# Editing a minibinder against muconolactone Delta-isomerase

The starting design is an 88-residue minibinder that lays its first helix across helices and loops of its target, muconolactone Delta-isomerase from Actinomycetes.

Target sequence: MEFLVRTENRLPADTPGQTRDQLRKAERERAMELRADGVLKRLWRVPGRNATIGLYEAEDPAALHDALTSLPMWPWMDVTVEPLATHPQER

Starting binder: SRREALQIAAAIAHFKLIRALRKVGVIRRFSFNWREVRRDREAAEELFSRLRGLLREARRKMSPEEYREAVSAYEEFEGNIRRLLASQ

Modelled complex:
């Protein structure tokens, strides 16, 4: 089952640069693991916003939630989720 | 802020711990309510109990160095959460 996930990052702008970099590194590492597992399929940056769109594949909404909450940035993420179904024209 | 630094340190420590536990197959998935644990001591103590149980299980599957690193990550997580609870 595929999900389109929009994430807006609320990490305060005054977060010390070294701390921010450590958190971003941990986020990249977890995202790489999710890619290797086939859960995170693709990421886009949204021009003009501190936001990311991701295409995820998970068994069900609970599995998607587990994937999202495993990201180190989760405490600062505002997330919207759009479940997707295969369009008949794509079959 | 002081609270934000503690939250970030806790998030990084938690990620390192869960990665270590996942690597040796003790867990596949793990989640908890971040907002609740930072404000409710009972919820935090339940989480700590769950994590300590996983560490006990993992000890038999880790090298001594891997285990020391996992325990260190756990202790950093616990310490930072307790400081957040105390700062309320």
């Amino acid at each position: 089952m595929e999900f389109l996930v929009r994430t807006e990052n609320r990490l305060p702008a005054d977060t010390p640069g070294q701390t921010r970099d450590q958190l971003r590194k941990a986020e990249r590492e977890r995202a790489m693991e999710l890619r290797a597992d086939g859960v995170l399929k693709r990421l886009w940056r949204v021009p003009g916003r501190n936001a990311t769109i991701g295409l995820y594949e998970a068994e069900d909404p609970a599995a998607l939630h587990d994937a999202l909450t495993s990201l180190p940035m989760w405490p600062w993420m505002d997330v919207t989720v759009e479940p997707l179904a295969t369009h008949p024209q794509e079959r | 802020s002081r609270r934000e630094a503690l939250q970030i340190a806790a998030a990084i420590a938690h990620f390192k711990l869960i990665r270590a536990l996942r690597k040796v197959g003790v867990i596949r998935r793990f989640s908890f309510n971040w907002r609740e644990v930072r404000r409710d001591r009972e919820a935090a103590e339940e989480l700590f109990s769950r994590l300590r149980g996983l560490l006990r299980e993992a000890r038999r599957k880790m090298s001594p160095e891997e285990y020391r690193e996992a325990v260190s990550a756990y202790e950093e997580f616990e310490g930072n959460i307790r400081r957040l609870l105390a700062s309320q």

The binder's Gln7, Ile8 and Ala11 gather around target Trp76, while its Ile12 and Phe15 rest against a target helix. Further along, binder Arg19 and Arg22 form salt bridges with target Glu29 and Glu33. Beyond the first helix, binder Arg29 pairs with target Asp66, and binder Trp34 covers target Trp74 and Pro75.

All structures and binding changes here come from a model's assessment of each variant's interface, not from measurement. Each design edits the incumbent, the best binder so far.

## Gln7→Ile/Ile12→Asn/Arg22→Gln

True or false: these edits change the starting design's binding very little?

Prediction: False; binding deteriorates. The variant cannot be placed reliably on the target. Ile12 had lain against target Gln22 and Leu23, and Arg22 had paired with target Glu33. Losing hydrophobic surface or charge could each hurt, but the edits' effects cannot be separated.

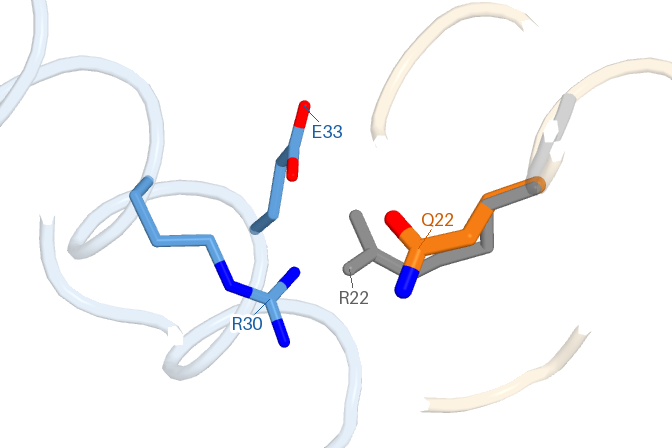
Arg22→Gln overlaid on the earlier pose, with the old side chain gray, the new one orange, and target Arg30 and Glu33 blue. The close-ups each come from a single predicted structure, whose polar contacts are dashed; a bond that most other predictions lack is treated as absent in the text.

## Phe15→Val

True or false: Phe15→Val would outperform the incumbent in binding?

Prediction: False, it would underperform. The phenylalanine ring spans target Ala26, Arg30 and Pro72. Valine, which yields no dependable pose, is probably too short to fill that space.

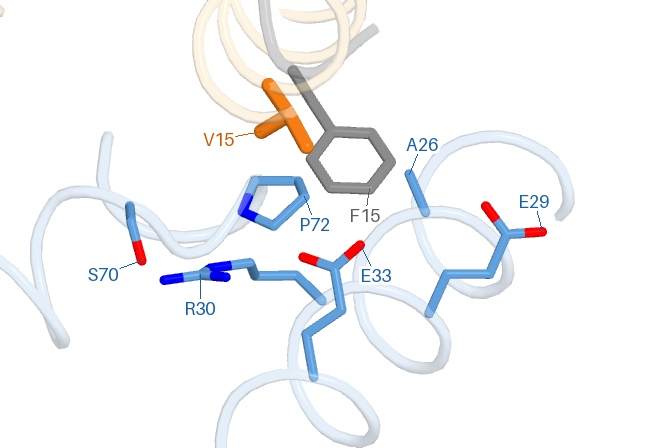
Phe15→Val with target Ala26, Glu29, Arg30, Glu33, Ser70 and Pro72.

## Gln7→Leu

Is the effect of Gln7→Leu on affinity enhancing, neutral or detrimental?

Prediction: Enhancing. Both side chains lie against target Trp76, but nonpolar leucine probably suits the indole ring better than a polar amide does. Leu7 is carried forward.

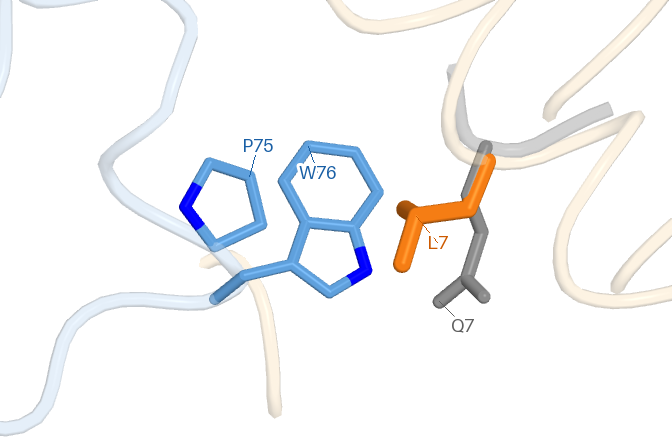
Gln7→Leu beside target Pro75 and Trp76.

## Phe15→His

What's the binding verdict on Phe15→His?

Prediction: Favorable, with stronger binding. Histidine keeps the contacts with target Ala26, Arg30 and Pro72 and adds a hydrogen bond to target Glu29, a plausible source of the gain. Elsewhere, binder Arg19 gains packing against target Glu29 and a salt bridge to target Glu33. Target Asp66 trades its salt bridge with binder Arg29 for a hydrogen bond with binder Ser31. His15 is kept.

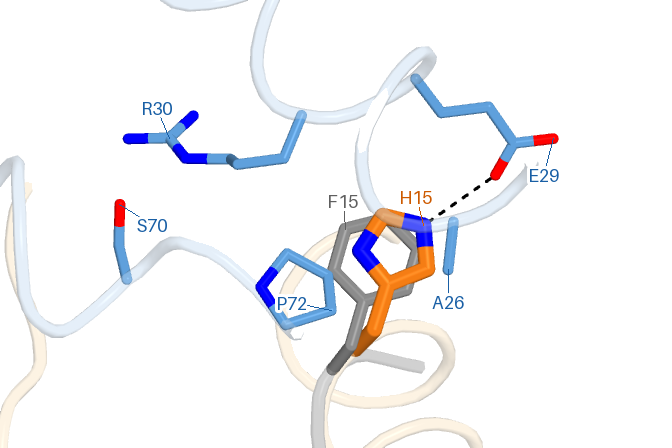
Phe15→His with target Ala26, Glu29, Arg30, Ser70 and Pro72.

## His15→Arg

Which binds more tightly, the His15→Arg variant or the incumbent?

Prediction: The incumbent, by far. The compact ring that bonded to target Glu29 is gone, and no trustworthy pose emerges. Arginine may fit this space poorly or be repelled by target Arg30.

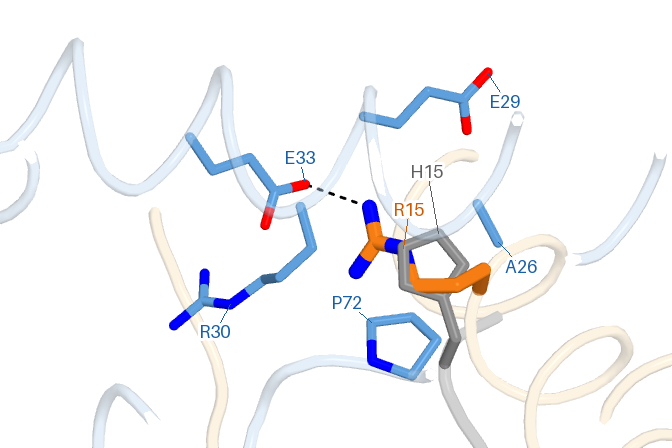
His15→Arg with target Ala26, Glu29, Arg30, Glu33 and Pro72.

## Leu7→Ile/Arg22→Ala/Ser31→Met

True or false: these edits leave binding much as it is?

Prediction: False; binding deteriorates sharply. The edits reshape the side chain against target Pro75 and Trp76 and remove the groups that bonded to target Glu33 and Asp66. Any of these could matter, and the variant's placement is uncertain.

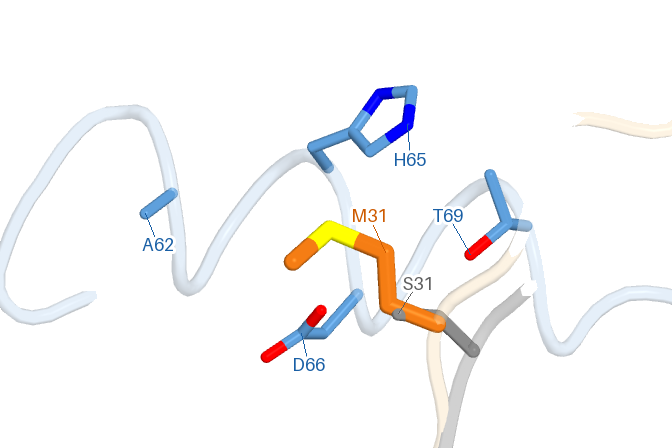
Ser31→Met with target Ala62, His65, Asp66 and Thr69.

## Arg22→His

True or false: Arg22→His would bind better than the incumbent?

Prediction: False, it would fall far short. Arginine reaches target Glu33, whereas histidine makes no lasting contact. The salt bridge appears to be worth more than any relief from the like charge of nearby target Arg30.

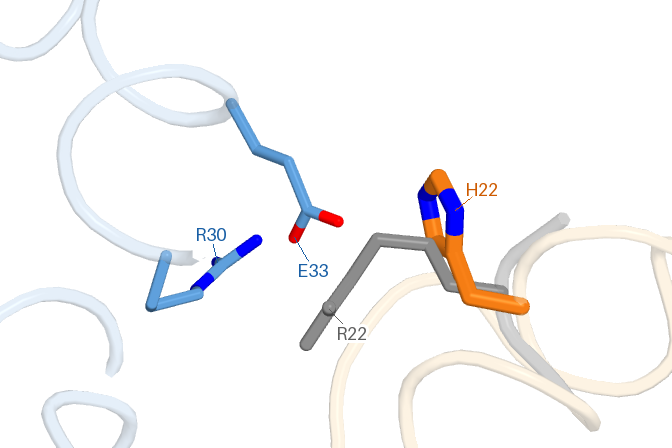
Arg22→His beside target Arg30 and Glu33.

## Trp34→Ile

Is Trp34→Ile enhancing, neutral or detrimental for affinity?

Prediction: Detrimental. Isoleucine still meets target Pro75 but loses target Trp74, suggesting that the broad ring matters. New hydrogen bonds from binder Arg35 to the backbone of both target residues do not make up the difference.

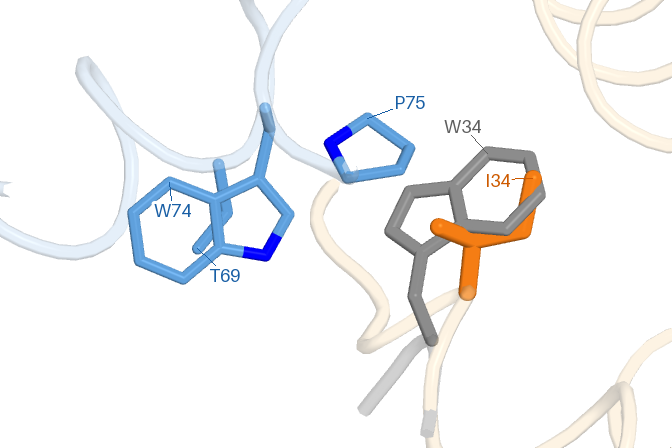
Trp34→Ile with target Thr69, Trp74 and Pro75.

## Ile12→Glu

What's the verdict on binding for Ile12→Glu?

Prediction: Unfavorable, with much weaker binding. Isoleucine rests on target Gln22 and Leu23, while the variant finds no reliable placement. Burying a carboxylate against leucine would likely be costly.

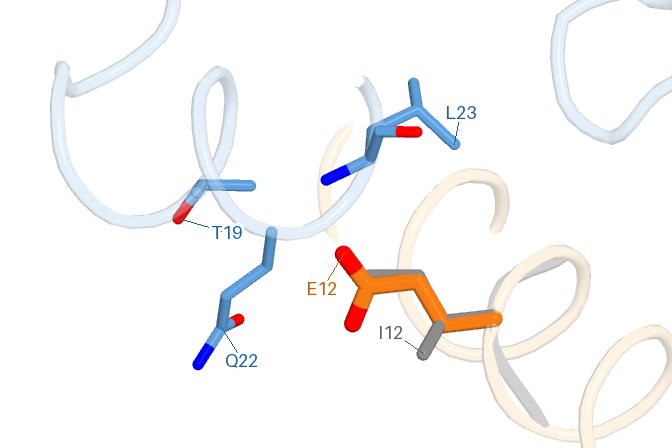
Ile12→Glu overlaid on the earlier pose, with target Thr19, Gln22 and Leu23.

## Ile8→Phe/Arg19→His/Arg29→Tyr

Which holds the target more tightly, this variant or the incumbent?

Prediction: The incumbent, by a wide margin. Phenylalanine may crowd the space Ile8 fills among target Leu11, Thr19, Leu23 and Trp76. Arg19's salt bridges are also given up, and the side chain against target Ala63 and Asp66 changes. The new pose is uncertain, and no single edit can be blamed.

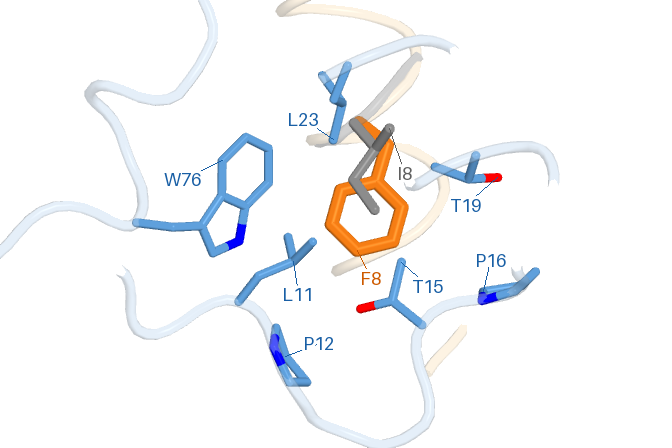
Ile8→Phe with target Leu11, Pro12, Thr15, Pro16, Thr19, Leu23 and Trp76.

## His15→Thr/Arg22→Gln/Trp34→Asp

True or false: these edits make little difference to binding?

Prediction: False; binding deteriorates greatly. The binder loses the rings that met target Pro72 and Trp74, along with the charge at position 22 that paired with target Glu33. It no longer docks convincingly, perhaps because these losses add up.

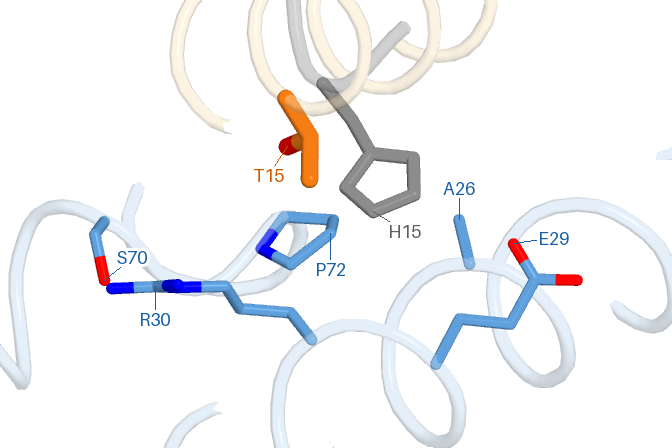
His15→Thr with target Ala26, Glu29, Arg30, Ser70 and Pro72.

## Ile8→His

True or false: Ile8→His would beat the incumbent at binding?

Prediction: False, it would do far worse. Histidine still touches target Thr19, Leu23 and Trp76, but exchanges target Leu11 for target Thr15. A polar ring probably suits this largely hydrophobic patch poorly, even while staying in contact.

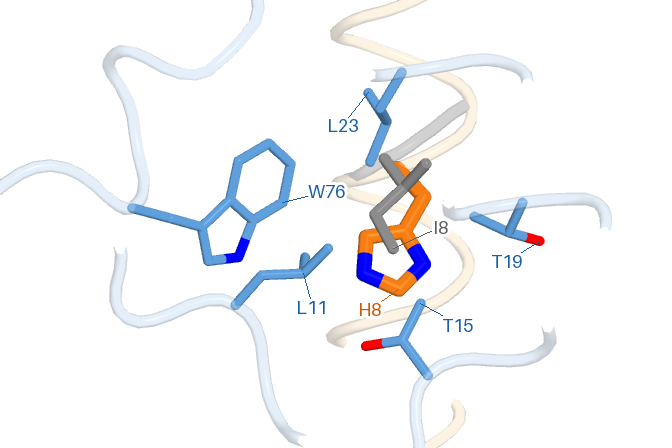
Ile8→His with target Leu11, Thr15, Thr19, Leu23 and Trp76.

## Lys16→Tyr

How does Lys16→Tyr rate for affinity: enhancing, neutral or detrimental?

Prediction: Enhancing. Lysine at this first-helix position has no consistent partner, whereas tyrosine hydrogen-bonds to target Glu29. That bond may explain the gain, which comes even as binder Arg19 loses its packing against target Glu29 and its salt bridge to target Glu33. Tyr16 joins the incumbent.

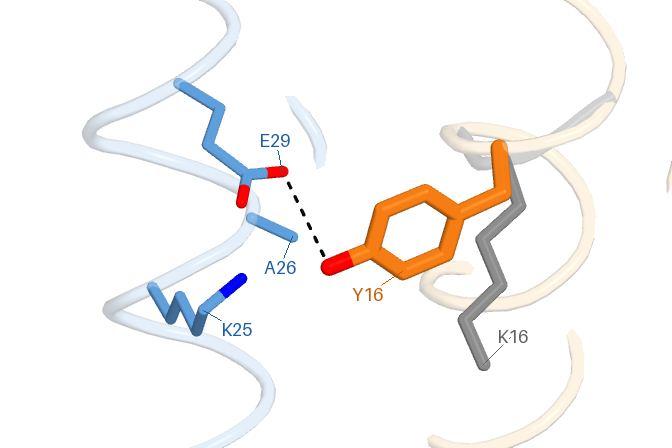
Lys16→Tyr with target Lys25, Ala26 and Glu29.

## Arg19→Lys

What's the binding verdict on Arg19→Lys?

Prediction: Indifferent, with no real change. Arginine pairs with target Glu29, and lysine pairs with target Glu33 instead. Either positive side chain seems to serve, and the incumbent keeps Arg19.

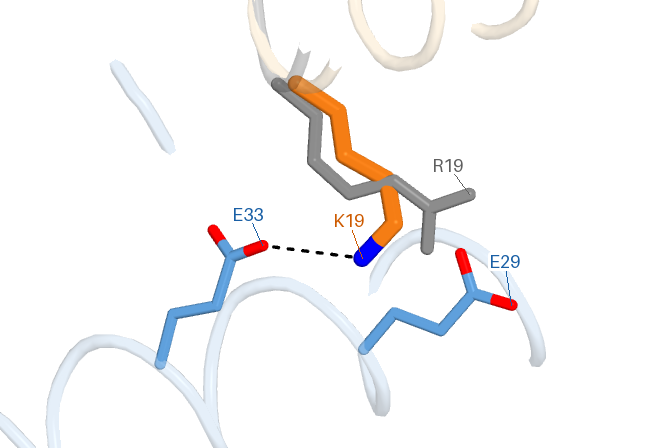
Arg19→Lys beside target Glu29 and Glu33.

## Glu4→Ser

Which binds more tightly, the Glu4→Ser variant or the incumbent?

Prediction: Neither; they look equivalent. Glutamate leans on target Pro12 and hydrogen-bonds to target Trp76, while serine only grazes the proline. These contacts near the helix's start apparently add little. Glu4 stays.

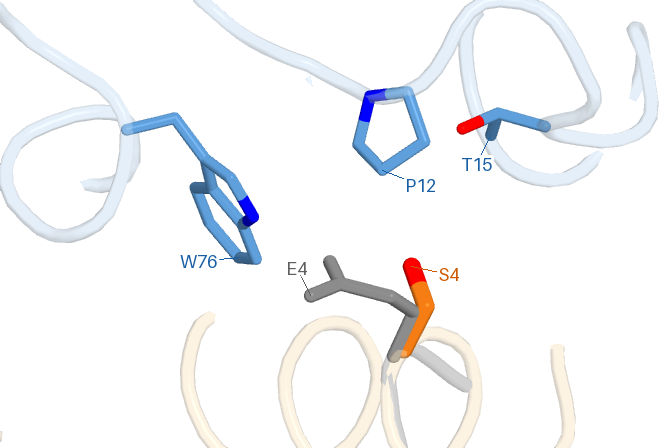
Glu4→Ser with target Pro12, Thr15 and Trp76.

## His14→Gly/Leu17→Ala/Ala20→Pro

True or false: these edits hardly alter binding?

Prediction: False; binding improves. None of these first-helix positions steadily touches the target, before or after. Binder Arg22 gains contact with target Arg30, and binder Ile8 loses target Leu23. The contacts do not explain the gain, and glycine and proline usually destabilize helices. All three edits are carried forward.

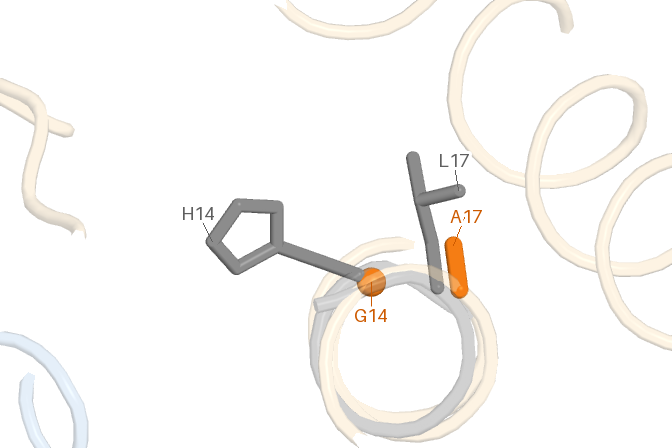
His14→Gly and Leu17→Ala, with no target residue near enough to draw.

## Leu7→Gln/His15→Phe/Tyr16→Lys

True or false: this variant would outperform the incumbent in binding?

Prediction: False, it would underperform badly. With the starting residues restored, Gln7 touches target Trp76 but not target Pro75, Phe15 keeps its packing, and Lys16 has no steady partner. Neither position 15 nor 16 now hydrogen-bonds to target Glu29, and binder Trp34 loses target Trp74. The drop is consistent with the earlier gains from each opposite edit.

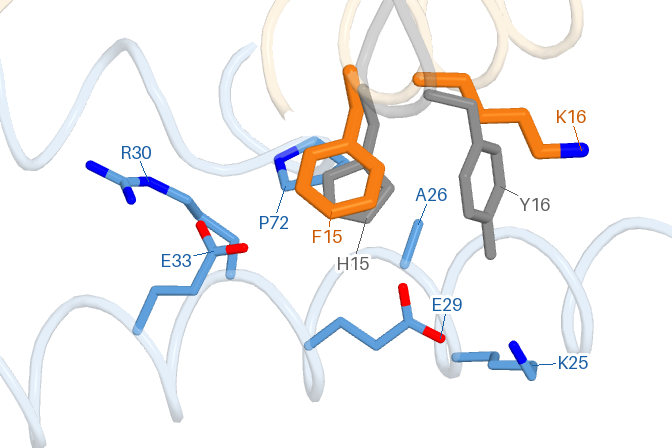
His15→Phe and Tyr16→Lys with target Lys25, Ala26, Glu29, Arg30, Glu33 and Pro72.

## What does this target want from a binder?

The best design carries Gln7→Leu/His14→Gly/Phe15→His/Lys16→Tyr/Leu17→Ala/Ala20→Pro. Its interface is modelled with confidence, and its predicted binding is far better than the starting design's.

Its sequence: SRREALLIAAAIAGHYAIRPLRKVGVIRRFSFNWREVRRDREAAEELFSRLRGLLREARRKMSPEEYREAVSAYEEFEGNIRRLLASQ

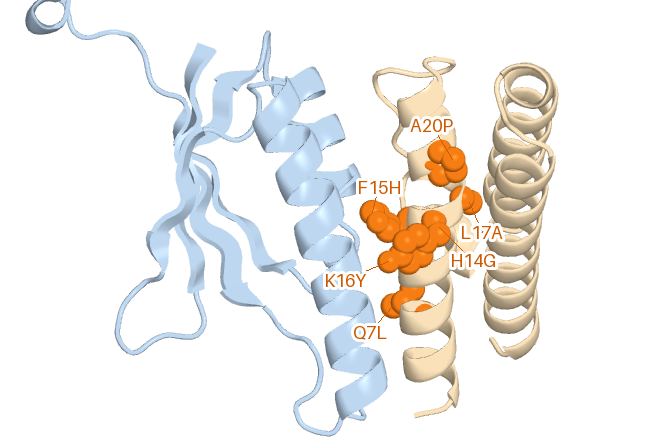
The final complex, with the target pale blue, the binder pale orange and side chains changed from the start as orange spheres.

The predictions favor an aliphatic stripe along the binder's first helix: Leu7 and Ile8 against target Trp76, and Ile12 against target Leu23. Further along, they favor rings that can donate hydrogen bonds to target Glu29, as binder His15 and Tyr16 do. Positive charge then meets the target's Glu29 and Glu33, with arginine at binder position 22 and either arginine or lysine at 19. On the second helix, they prefer the broad ring of binder Trp34 over target Trp74 and Pro75.

Binder position 4 tolerates serine, while Gly14, Ala17 and Pro20 are supported only as a set. The predictions argue against histidine at 8, glutamate at 12, valine or arginine at 15, histidine at 22 and isoleucine at 34. In general, they favor keeping polar groups out of the hydrophobic stripe and preserving the reach of the side chains beyond it.